Designing a nanobody against a PilZ domain protein

Our target is a PilZ domain-containing protein from Bacillaceae, or possibly one domain of it: MYYKRNESYRFVFHQPVAGKLTRSETYSKVTTDVEVLDVSNQGAKLFCPNTVNLKKHTNIFLSFRLNTALFQAAGVIVWIKKYPRSCELGVHLNTDEEYKESMTRELKQIAKKATKNK

Our starting binder is a nanobody: QVQLQESGGGLVQAGGSLRLSCAASGRTSRIAAMGWFRKAPGKEREFVAAIDLFGGSTYYADSVKGRFAFSRDNAKNTVYLQMNSLKPEDTAVYYCVAGRLLFPDSIRADDFDYWGQGTQVTVSS

Predicted complex (target, then binder):
Amino acid sequence: MYYKRNESYRFVFHQPVAGKLTRSETYSKVTTDVEVLDVSNQGAKLFCPNTVNLKKHTNIFLSFRLNTALFQAAGVIVWIKKYPRSCELGVHLNTDEEYKESMTRELKQIAKKATKNK
Amino acid sequence: QVQLQESGGGLVQAGGSLRLSCAASGRTSRIAAMGWFRKAPGKEREFVAAIDLFGGSTYYADSVKGRFAFSRDNAKNTVYLQMNSLKPEDTAVYYCVAGRLLFPDSIRADDFDYWGQGTQVTVSS
């Protein structure tokens, strides 16, 4: 019981989930539309369809919906993979127990609908 | 909703010390920064100190650098402000604050989304 494998679940969406990424730039908040490619209890992988000037260790605030539930978390960029006109981001999120419980509930619903529809 | 609970204020002689505490509760997944602002009678709210919860970087107003020290409990969501060499001009209501983002180049009151009720610090001569 006390020994728990420290593996992050990663739920990869069949259809990317629309999200908004907010960050500080100099003296203003900047919000960018992103796609949430996958999520875990500790983070997310995002796709940004525009070239933006993002750096590792930048504080961010991520907002997205699963089904009708709103998820919001502060976080930090831990890696960036740049492409000519886009980028992928790995973010580490500050998650609490309510966030984790809600995430589990919504992901189970999404997985159940995907099985039913196929 | 994030709730902030301050403690540790009081009356102290000039040159003395106090330690402020602030515990965050509720939807704490929404915060990236915690800090302190203060309001003295007849003055605007003034930035005192802030900490980036992800990297642990600390920021101080020039008026308190070297005298005030920020720290964080490893249990997280609780921060402390050690206030040393207190001066009468440090007299104010001290507010714990938290924000979804930190703007380290220009830390402003409007950038913090959550505010405590405040704790009085009075420094007598």

Numbering is sequential along each chain. Every structure and outcome here is computed from a model of the interface, not measured.

The binder's first loop, CDR1, hydrogen-bonds through its backbone to target A74, N94 and D96, while its R27 forms a salt bridge with target E98. In CDR2, F54 lies across the target's strands. CDR3 covers a patch that includes target Y27, K29 and F61. Each mutant is built on, and compared with, the best design so far.

Could T to P at position 28, with F to Y at position 54, cost the binder some grip?

Result: Yes, the predicted grip loosens greatly. Binder T28 makes backbone hydrogen bonds to target N94 and D96, and binder F54 rests against target A74, G75, V76, H92 and N94. The mutant cannot be placed reliably. Proline restricts the backbone and tyrosine adds a hydroxyl, and either could be responsible.

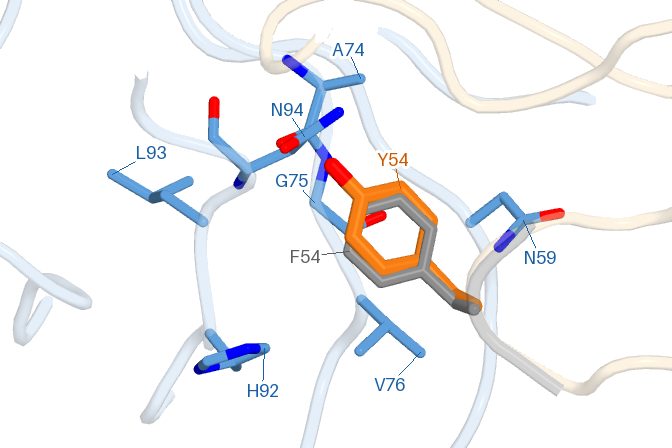
F to Y at position 54 near target V76, H92 and N94, with the old side chain gray, the new orange and the target blue. Each close-up shows one of several predicted models, with close polar atoms joined by dashes; only those that persist from model to model count as bonds in the text.

Does S to G at position 29 make the binder stickier?

Result: No, it is predicted to be far less sticky. The serine touches target T95 and bonds through its backbone to target A74 and D96. With glycine, no dependable binding position emerges, perhaps because this version of the loop becomes too flexible.

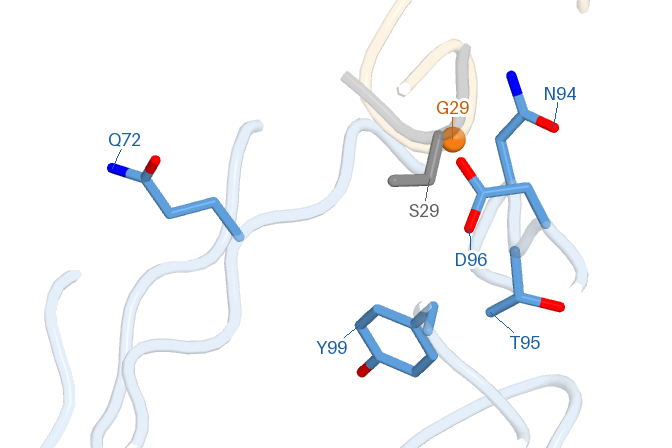
S to G at position 29, beside target T95 and D96.

How does predicted affinity change with T to S at position 28?

Result: It falls sharply. Serine could make the same backbone bonds to target N94 and D96, yet the complex becomes uncertain. Threonine's branched side chain may help shape the loop.

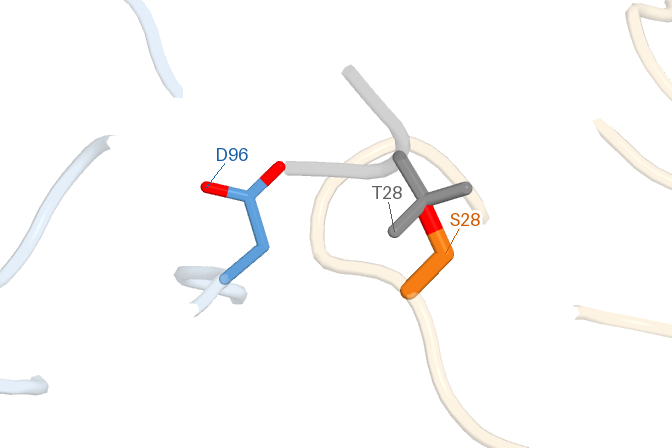
T to S at position 28, beside target D96.

Could G to N at position 26 weaken the binder's hold?

Result: Yes, the modelled hold is much weaker. The glycine only grazes target D96, so contacts do not explain why the mutant lacks a clear placement. The loop may need a bend that glycine adopts easily.

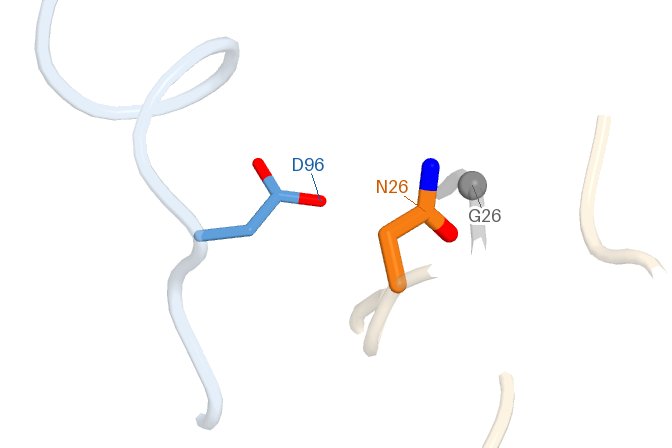
G to N at position 26, near target D96.

Is the binder stickier with D to E at position 113?

Result: No, it is computed to be much less sticky. The aspartate hardly meets target K29, and glutamate keeps its charge, yet the binding position becomes doubtful. The contacts offer no explanation.

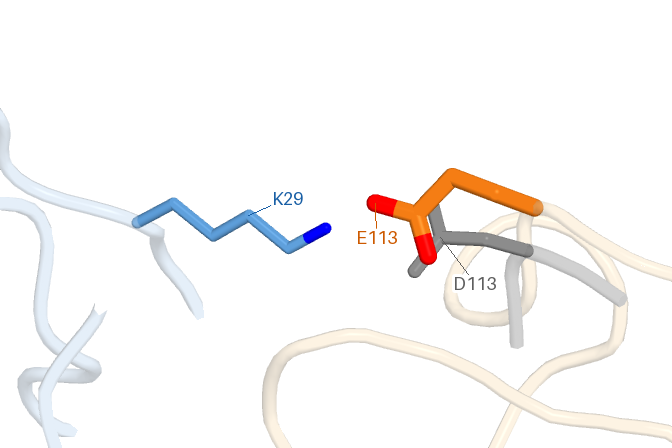
D to E at position 113, near target K29.

What does L to I at position 101 do to predicted affinity?

Result: It drops steeply. The leucine nestles among target R23, K29, N59 and I60, whereas the mutant finds no convincing fit. Isoleucine is similarly hydrophobic but branches nearer the backbone, suggesting that shape matters here.

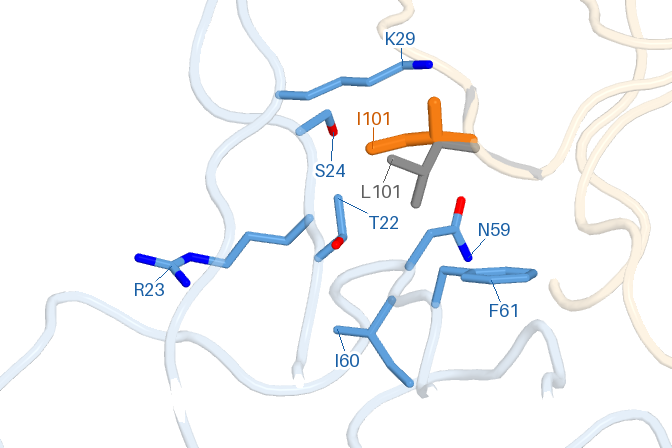
L to I at position 101, among target R23, K29, N59 and I60.

Could S to D at position 106 loosen the grip?

Result: Yes, the expected grip is far looser. The serine lies against target Y27, and with aspartate the model cannot settle the binder. A negative charge may be a poor neighbor for that aromatic ring.

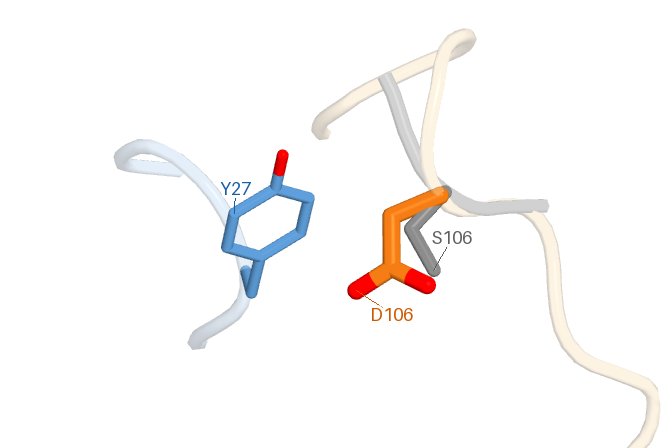
S to D at position 106, beside target Y27.

Does S to Y at position 106 make a stickier binder?

Result: Yes, it is predicted to be stickier. Both side chains contact target Y27, but tyrosine's ring probably offers it a broader surface. This substitution is carried forward.

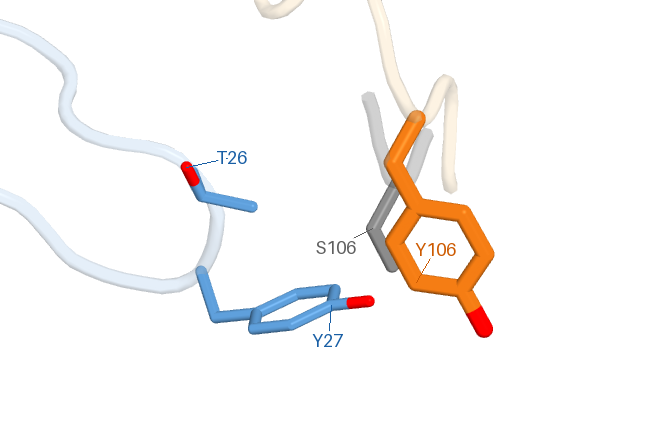
S to Y at position 106, beside target T26 and Y27.

How does predicted affinity respond to L to N at position 101?

Result: It falls a long way. Leucine's packing around target N59 and I60 gives way to an uncertain complex. Together with the isoleucine mutant, this suggests a site that prefers both leucine's shape and its nonpolar character.

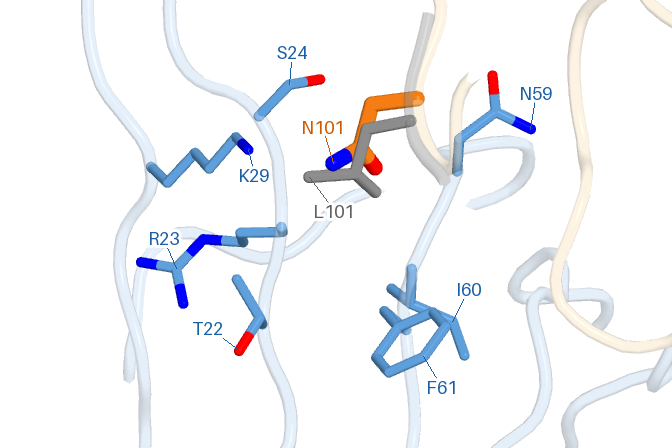
L to N at position 101, among target R23, N59 and I60.

Could F to T at position 54 cost some grip?

Result: Yes, much of the predicted grip goes. The phenylalanine spans target A74 to V76, H92 and N94, while the mutant has no trustworthy placement. Threonine is probably too small to cover that surface.

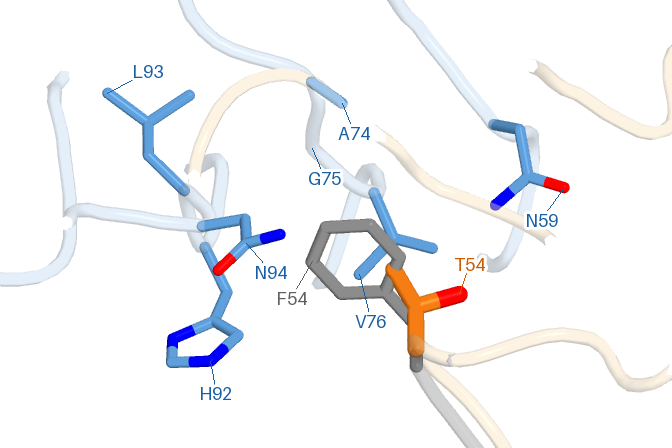
F to T at position 54, near target G75, V76 and H92.

Does T to N at position 28, with R to Y at position 108, add stickiness?

Result: No, the modelled binder is far less sticky. Binder T28 bonds to target N94 and D96, whereas binder R108 merely brushes target Y27. Where the mutant sits is unclear. The earlier serine mutant casts suspicion on position 28, but these two effects cannot be separated.

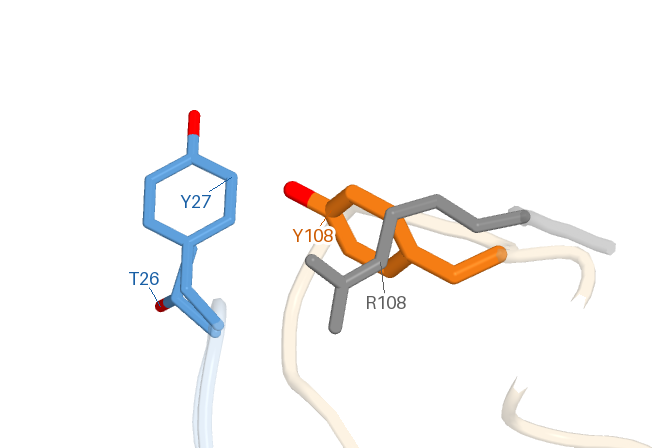
R to Y at position 108, near target T26 and Y27.

What happens to predicted affinity with L to E at position 102?

Result: It declines severely. The leucine makes a backbone hydrogen bond to target S24, and the mutant has no reliable fit. Glutamate could make that bond too, so the contact alone does not explain the loss.

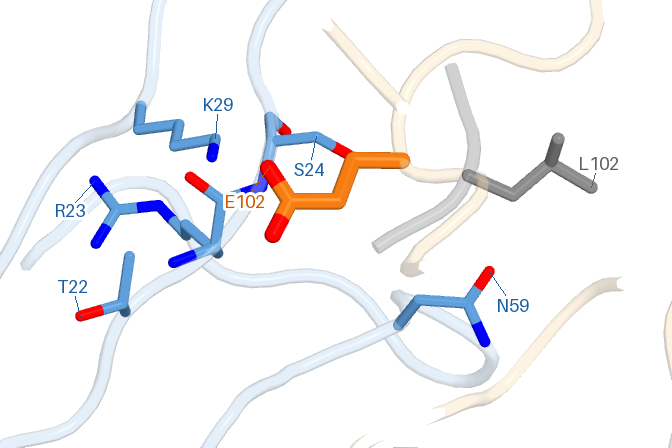
L to E at position 102, near target R23, S24 and K29.

Could F to A at position 103 weaken the hold?

Result: Yes, the computed hold weakens greatly. The ring presses against target S24, S28 and K29. Alanine leaves the complex in doubt, plausibly because it removes that packing and supplies nothing in return.

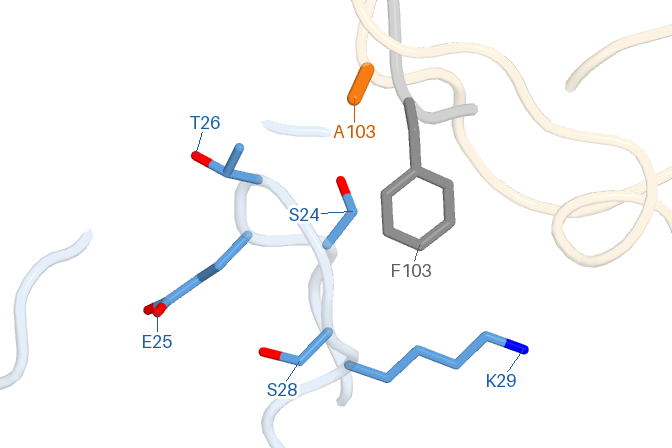
F to A at position 103, near target S24, S28 and K29.

Does R to L at position 30 make the binder stickier?

Result: Yes, it is predicted to be far stickier. Leucine keeps arginine's packing against target F61 and Q72 but gives up the hydrogen bond to Q72. A compact, nonpolar side chain probably suits the F61 ring better. Target D96 also gains a salt bridge from binder R27 and a hydrogen bond from binder S29. The best design so far now carries L30 and Y106.

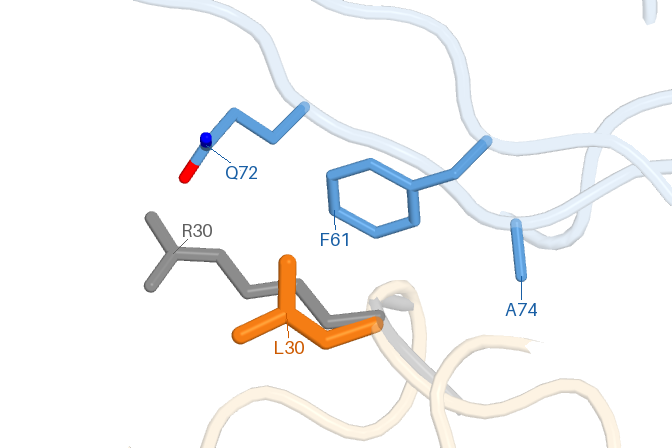
R to L at position 30, beside target F61, Q72 and A74.

How does predicted affinity change with S to G at position 29 plus F to N at position 103?

Result: It rises. Binder G29 keeps the backbone bonds to target A74 and D96, but loses serine's packing against target T95 and D96 and its side-chain bond to D96. Binder N103 stays against target S24, leaves S28 and K29, and gains a hydrogen bond to the backbone of target E25.

Elsewhere, binder R27 and L101 gain packing against target D96 and F61 respectively, while binder L102 loses its bond to target S24. Glycine alone fared badly in the starting design, so context appears to matter, and neither substitution can take sole credit. Both are kept.

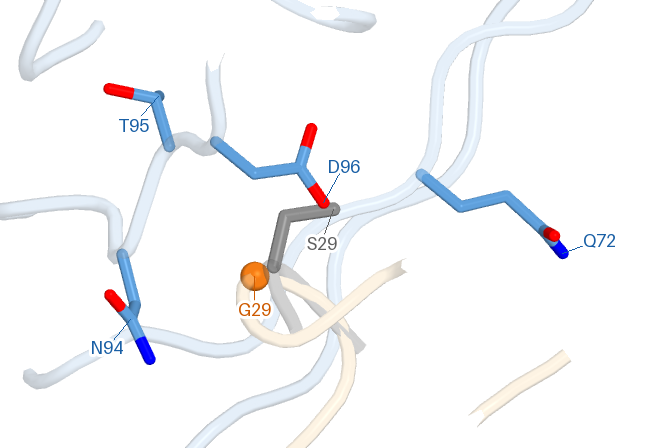
S to G at position 29, near target Q72, T95 and D96.

Could G to E at position 29 cost the binder some grip?

Result: Yes, the predicted grip loosens drastically. The glycine sits close to target A74 and D96, held by backbone bonds, and the mutant cannot be positioned with confidence. Glutamate may crowd this spot and repel D96.

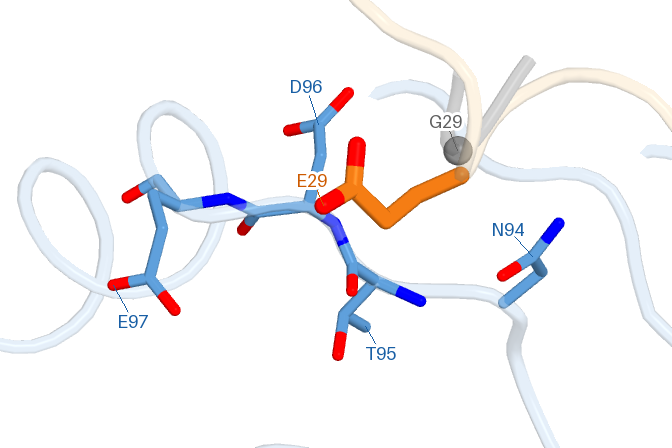
G to E at position 29, near target D96 and E97.

The best design overall carries G29, L30, N103 and Y106, has a confidently modelled interface, and is predicted to bind far better than the start: QVQLQESGGGLVQAGGSLRLSCAASGRTGLIAAMGWFRKAPGKEREFVAAIDLFGGSTYYADSVKGRFAFSRDNAKNTVYLQMNSLKPEDTAVYYCVAGRLLNPDYIRADDFDYWGQGTQVTVSS

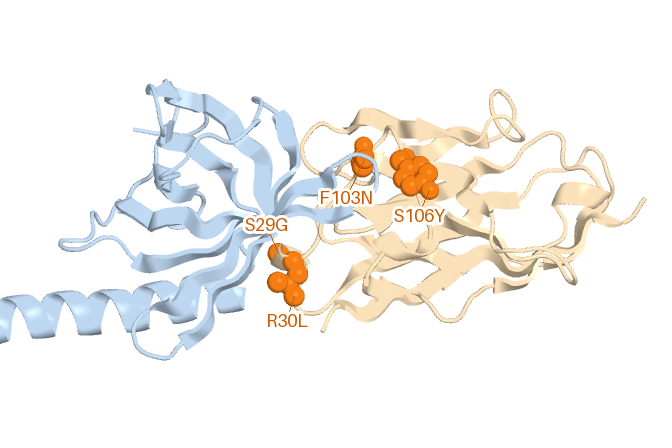
The whole final complex, with the target pale blue, the binder pale orange and the changed side chains as orange spheres.

What, then, does this target want from a binder? In CDR1, the predictions favor arginine at 27 to meet target D96 and E98, and a loop whose backbone at 28, 29 and 31 bonds to target A74, N94 and D96. That goes with glycine at 26, threonine at 28 and a small residue at 29, where glycine succeeds only alongside the other retained substitutions.

For packing, they favor leucine at 30 against target F61, phenylalanine at 54 across the strands, leucine at 101 beside target N59 and I60, and tyrosine at 106 against target Y27. Position 103 accepts phenylalanine or, in the company of binder G29, a hydrogen-bonding asparagine.

They argue against acidic side chains at binder positions 29, 102 and 106, and against shrinking 54 to threonine or 103 to alanine. Even conservative substitutions at 28, 101 and 113 are predicted to be costly.